Designing a minibinder against a Rhodococcus single-stranded DNA-binding protein

The target, a single-stranded DNA-binding protein from Rhodococcus: MALANLSGKGFIIGEIELKFIGDRPVANFPVAFNKDKKNESTGQWEKDKSAVIRCAAWGPLAEFVKENFDAKTEIELSGEFYIRPYEKDGETRQSAELTVRTVSSPIPKRKSNNDAPADPWGSA

The starting minibinder, 89 residues long: SSLYDQLKALVDDVQANKETMPYEEFMRRFARMGNMFNRLMDRLYDAYDNGEMSDEEFQIRKVRLMSILFDMLDFYDYFEEKEAEALAQ

In silico complex, binder last:
């Protein structure tokens, strides 16, 4: 059985909720993944597709997310994706969810010469 | 029954009774579910770290447990909203 994997850059659109389940932290946060397209009539970029995915992390990863990201920031992440059914008002609804495996942030912006010759792993 | 089956049964019981369950009773049950969840996650990571399962098996089992966590978080939000509404009256 194969799991659906998702990886990419998204935008955190709501609060990163950090809760404790017993003595372990859990972070829960919504991430939007957008795809833009160029409008051939105007030459301007506009949203083409979007998805909002509910992400969760458990344990040390949860604390890392809470400490290093905020609402309205970009996040790169990977994990296992699935659709979970739930009941509301007598109807079955669907929740798009991601079990976070890895996270990273864009490198903080520097001036335009961030390609300066540096070799962070050159001896390995 | 396994610890996983016991946790799933508790989650299902909350789903079946949440409209009449008092907030304080839910919070006690949430603590029990949380302890069981954490024990299952610890066992999973220990088995993986000891080389007892493949990457794929680990990921499958982790997703299954995290699906239960999403149910638990939904319950938490439901009961927090219900309690806030009761206090606003």
């Amino acid at each position: 059985m194969a799991l659906a994997n998702l990886s990419g850059k998204g935008f955190i659109i709501g609060e990163i909720e950090l809760k404790f389940i017993g003595d372990r932290p859990v972070a829960n946060f919504p991430v939007a993944f957008n795809k833009d397209k160029k409008n051939e009539s105007t030459g301007q970029w506009e949203k083409d597709k979007s998805a909002v995915i509910r992400c969760a992390a458990w344990g040390p990863l949860a604390e890392f997310v809470k400490e290093n990201f905020d609402a309205k920031t970009e996040i790169e992440l990977s994990g296992e994706f699935y659709i979970r059914p739930y009941e509301k008002d007598g109807e079955t609804r669907q929740s798009a969810e991601l079990t976070v495996r890895t996270v990273s942030s864009p490198i903080p912006k520097r001036k335009s010469n961030n390609d300066a010759p540096a070799d962070p792993w050159g001896s390995a | 029954s396994s610890l996983y089956d016991q946790l799933k049964a508790l989650v299902d019981d909350v789903q079946a009774n949440k409209e009449t369950m008092p907030y304080e009773e839910f919070m006690r049950r949430f603590a029990r579910m949380g302890n069981m969840f954490n024990r299952l996650m610890d066992r999973l990571y220990d088995a993986y770290d000891n080389g007892e399962m493949s990457d794929e098996e680990f990921q499958i089992r982790k997703v299954r447990l995290m699906s239960i966590l999403f149910d638990m978080l939904d319950f938490y939000d439901y009961f927090e909203e219900k309690e806030a509404e009761a206090l606003a009256q």

The site lies mostly on the target's strands, where nonpolar and aromatic residues (L3, I21, V26, W58, Y82) sit among positive ones (K19, R24, R54, R84). The binder's second helix, including positions 30 to 45, faces target I21, R24 and W58. Its third helix, including positions 56 to 77, runs from target L3 across to K19.

All structures and binding outcomes here are computed predictions, not measurements. Every mutation is in the binder, and each mutant is built on and compared with the best design so far.

What do I60F, V63Q and S67D do on the third helix? They are predicted to impair binding greatly. Position 60 loses target M1 and L3, and polar Q63 keeps target L3 but gives up E80 and Y82. D67 touches target R84, apparently too little to repay the lost packing.

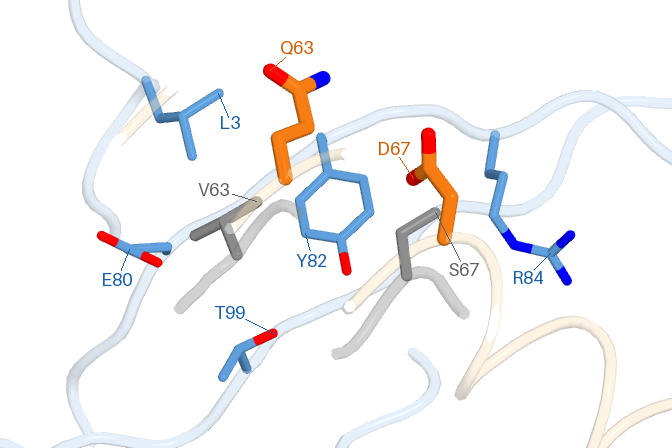
V63Q and S67D near target L3, E80, Y82 and R84, with old side chains gray, new ones orange and target residues blue. Dashes in these pictures mark polar contacts in a single prediction; the text counts only contacts that most of the models share.

How about S67M with M72L? The modelled interaction gets stronger, and both are kept. Serine only grazes target Y82 and R84, whereas the longer methionine lies against them. L72 has no lasting target contact, so M67 is the likelier contributor, though the two are not separated.

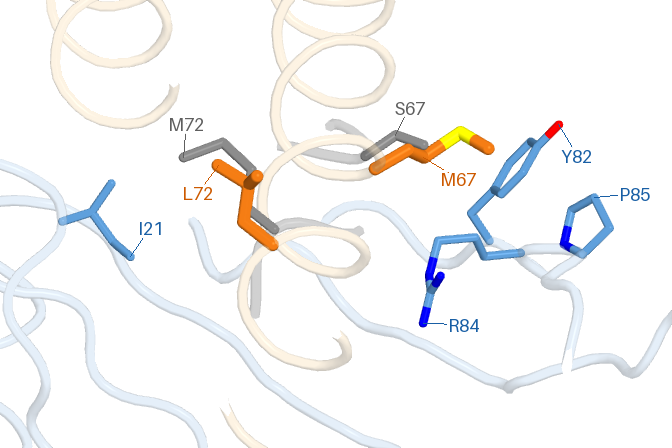
S67M and M72L with target I21, Y82 and R84.

What happens with M66L and F70Q? The calculation disfavors them. L66 trades target A56 and W58 for Y82, while Q70 loses target R54 and A56. Glutamine probably covers these strands less well than a broad aromatic ring.

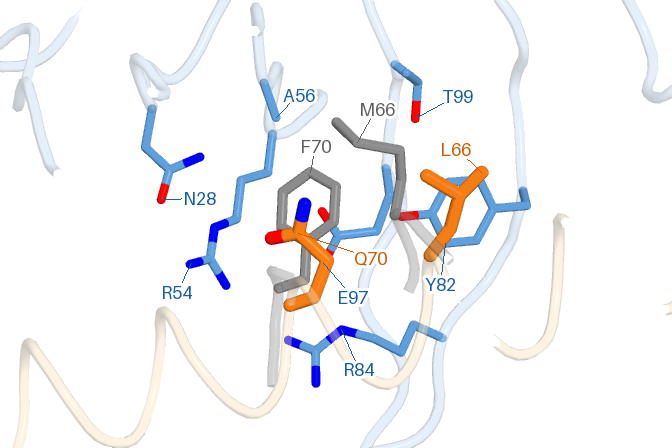
F70Q and M66L with target R54, A56, Y82 and R84.

How do F30Y and L73E fare? Predicted binding is much weaker. Beforehand, F30 rests on target I21, and L73 on target V26 and N28. The mutant cannot be placed reliably, so its contacts are unknown, but a charge beside nonpolar target V26 could be costly.

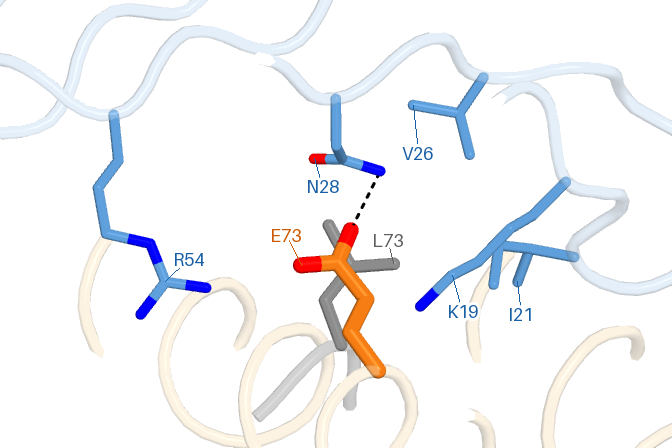
L73E with target I21, V26 and N28.

What about N38A, F70H and D71E? The calculation strongly disfavors this set. Alanine cannot make asparagine's hydrogen bonds to target W58 and the I21 backbone. H70 loses target R54, and E71, despite keeping the charge, drops the salt bridge to target R84. Any of these losses could matter.

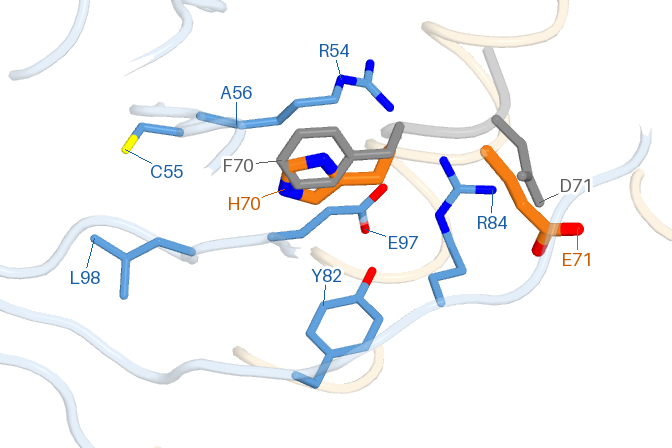
F70H and D71E with target R54, A56, R84 and E97.

Where do N38W, K62S and Y76D lead? They are predicted to improve binding and are carried forward. W38 still hydrogen bonds to the target's I21 backbone, while its large ring spreads over target R24, V26 and W58. D76 adds a salt bridge to target K19. These gains seem to outweigh the shorter S62 letting go of target T99 and V100.

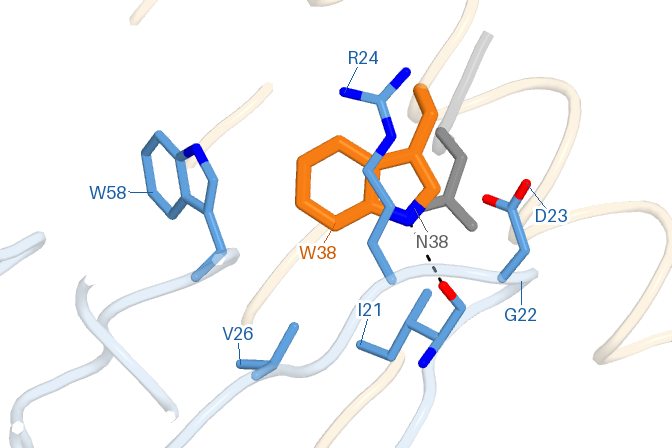
N38W with target I21, R24, V26 and W58.

What follows from W38Y and M66T? The modelled interaction gets far weaker. Y38 hydrogen bonds to the target backbone but misses target V26. T66 hydrogen bonds to target T99 but leaves E80 and Y82. The smaller ring may cover its patch less well, though the two mutations' effects cannot be told apart.

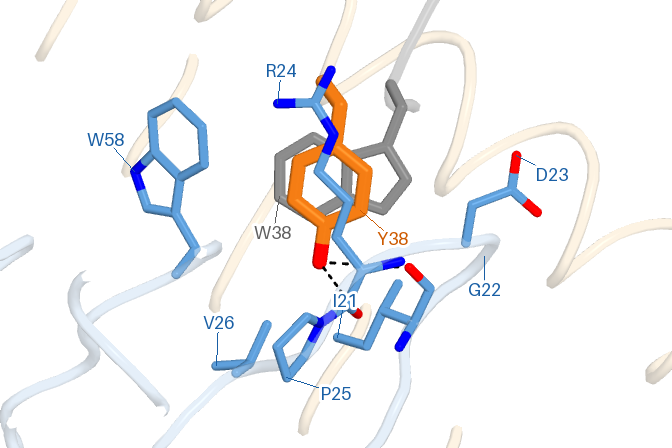
W38Y with target I21, R24, V26 and W58.

What if W38N and M67S restore the starting residues, alongside Q59R? Predicted binding is about unchanged, and the best design so far stands. N38 loses target V26 but hydrogen bonds to W58, and S67 only brushes target Y82 and R84. A new salt bridge from R59 to target E80 may offset the reduced packing.

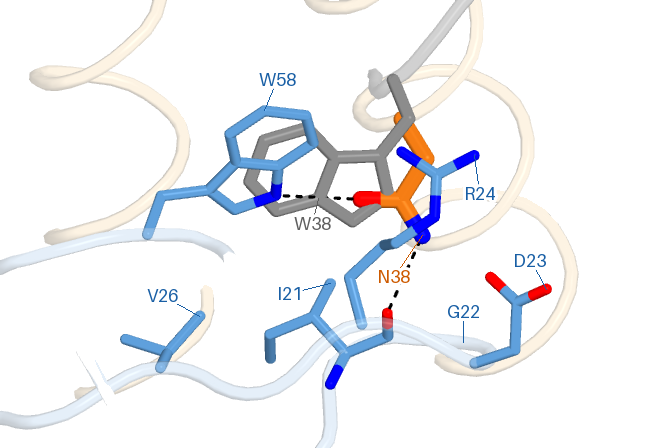
W38N with target I21, R24, V26 and W58.

What is the effect of F30N and D74E? They are predicted to impair binding severely. Small, polar N30 no longer rests on target I21. Where D74 forms salt bridges with both target R54 and R84, the longer E74 keeps only R84 and comes close to the negative target E97. Side-chain length may matter here as well as charge.

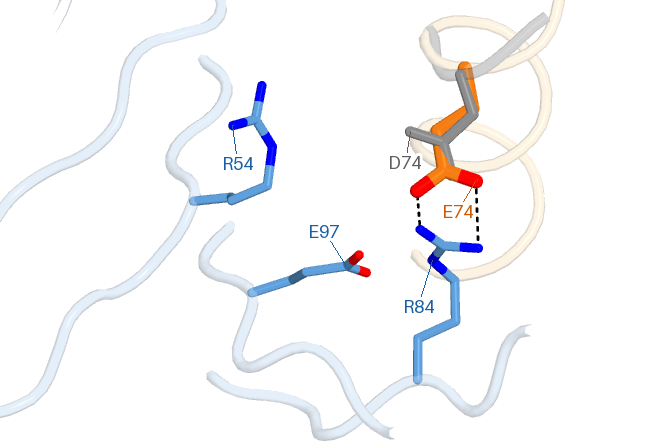
D74E with target R54, R84 and E97.

How does the second helix take A31H and M41N? The calculation favors the pair, and both stay. Unlike alanine, H31 reaches a target loop, touching G22 and hydrogen bonding to D23, and binder N35 engages the same loop. That may more than cover the looser contact with target W58 when M41 becomes asparagine.

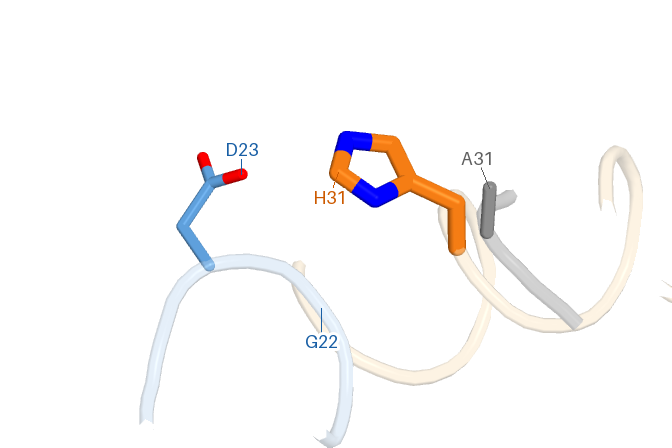
A31H with target G22 and D23.

What comes of H31E with W38N and M67S? Binding is predicted to suffer badly. Binder E31 and N35 both leave the loop, plausibly because target D23 repels glutamate. N38 also gives up target V26 and W58, and S67 loses target Y82.

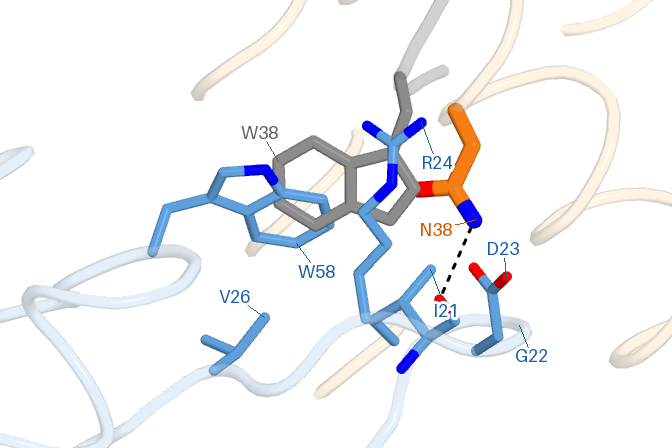
W38N with target I21, R24, V26 and W58.

What do G34A, D42L and D77E bring? The modelled interaction weakens sharply. A34 settles against target I21, but uncharged L42 cannot keep the salt bridge to target R24, and E77 loses the one to target K19. A little extra packing seems a poor trade for those charge pairs.

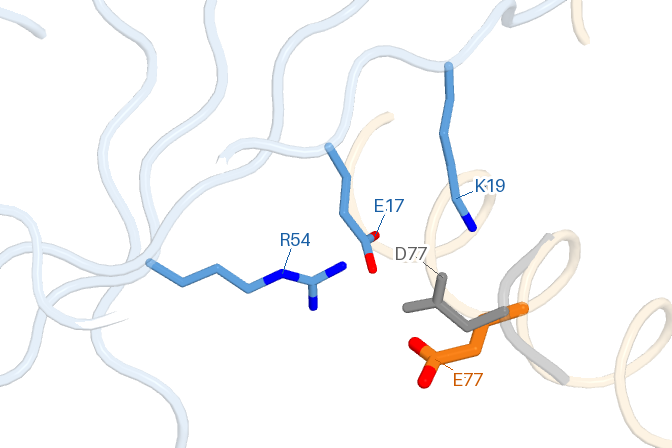
D77E with target E17, K19 and R54.

How do Y45E, S62H and M66G turn out? They are predicted to improve binding, and all three are kept. E45 leaves target W58 and R101, and G66 gives up nearly all of methionine's packing. However, H62 lies against target W58, E80 and R101 and hydrogen bonds to E80, where serine had no lasting contact. Removing bulk at 45 and 66 may make room for the histidine ring.

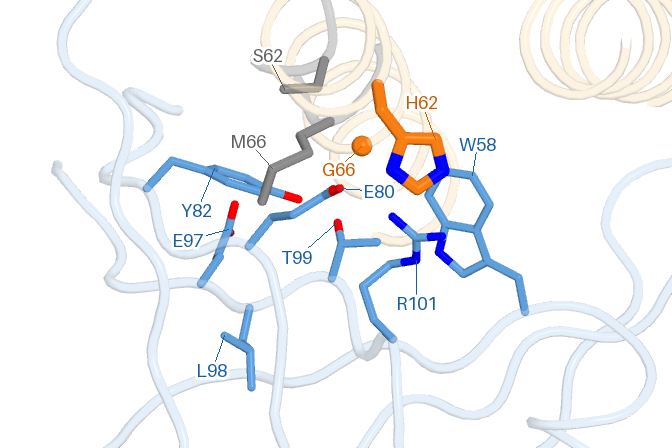
M66G and S62H with target W58, E80, Y82, T99 and R101.

What about N41T with H62Y? The calculation heavily disfavors them. T41 touches target W58, as asparagine does. Y62 keeps histidine's neighbors and adds target T99, but its hydrogen bond goes to the target's V100 backbone instead of E80. Binder E56 also loses target L3, and Q59 its bond to the target's A4 backbone, so the larger ring may shift this end of the helix.

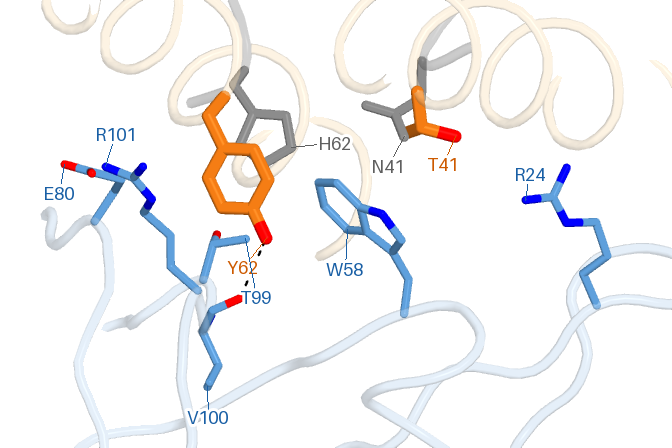
H62Y and N41T with target W58, E80, V100 and R101.

Where do Q59R, M67S and D76H take the design? Predicted binding falls steeply. R59 keeps a hydrogen bond to target N5 but loses L3, A4 and E80. S67 no longer reaches target R84, and H76 lacks the negative charge to pair with target K19. The cost may be spread along the whole helix.

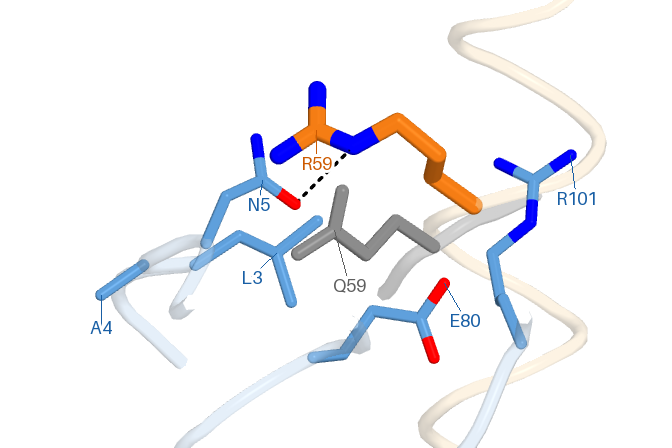
Q59R with target L3, A4, N5 and E80.

What happens with W38N, Q59R and H62Q? The modelled interaction gets weaker. N38 loses target V26 and W58, and Q62 exchanges histidine's packing for a hydrogen bond to target R101. R59 gains a salt bridge to target E80, but drops the hydrogen bonds to target A4 and N5 and sits near positive R101, which may cancel the benefit.

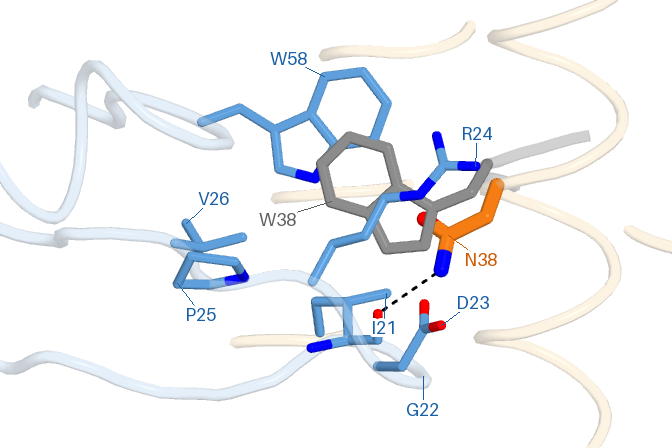
W38N with target I21, R24, V26 and W58.

How do W38F and Q59R fare? They are predicted to impair binding. F38 still covers target R24, V26 and W58, but phenylalanine has no ring NH to donate to the target's I21 backbone. R59 touches only target E80. Lost hydrogen bonds at both positions are a plausible cause.

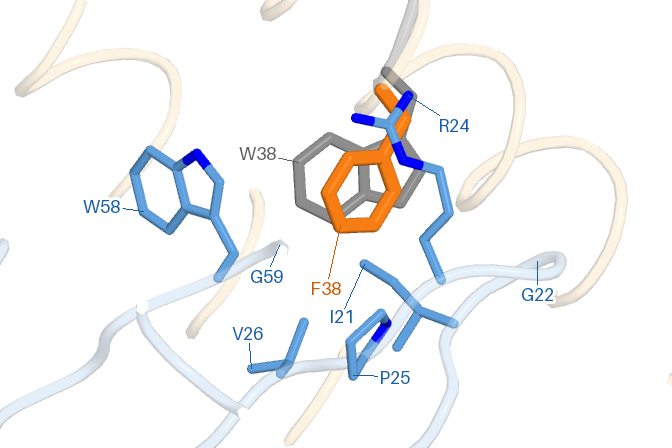
W38F with target I21, R24, V26 and W58.

The best design overall is the one made with Y45E, S62H and M66G, and it is predicted to bind far better than the start. Relative to the starting sequence, it carries A31H, N38W, M41N, Y45E, K62H, M66G, S67M, M72L and Y76D.

Its sequence: SSLYDQLKALVDDVQANKETMPYEEFMRRFHRMGNMFWRLNDRLEDAYDNGEMSDEEFQIRHVRLGMILFDLLDFDDYFEEKEAEALAQ

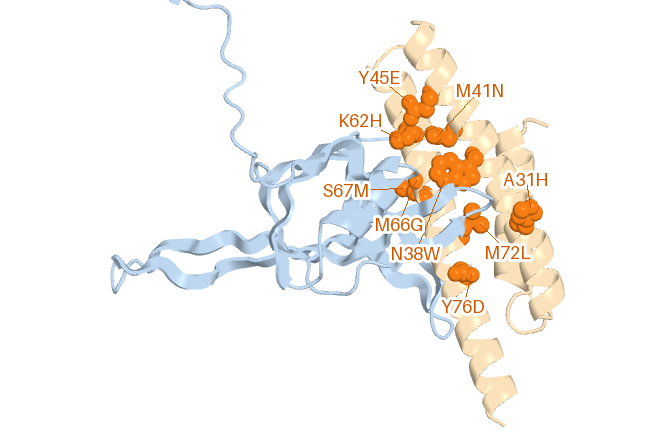
The final complex, with the target pale blue, the binder pale orange and side chains that differ from the start as orange spheres.

What does this target want from a binder? Since the mutations come in groups, the lesson for each position is an inference. The predictions favor broad packing across the strands: binder F30 on target I21, L69 and L73 around target I21 and V26, V63 and M67 against target Y82, and aromatic F70 over target R54 and A56. At binder position 38 they favor tryptophan, which combines wide coverage with a hydrogen bond to the target backbone.

Around that core, they favor aspartates facing the target's positive residues: D42 to R24, D71 to R84, D74 to R54 and R84, and D76 and D77 to K19. Near target E80 they favor the hydrogen bonding of Q59 and H62, with the histidine accompanied by glycine at 66.

The changes to avoid, by these predictions, are lengthening those aspartates to glutamate or removing their charge, putting polar residues at 30, 63, 70 or 73, placing an acid opposite target D23, and using bulkier rings at 60 or 62. Arginine at 59 can pair with target E80, but no mutant carrying it is predicted to improve binding.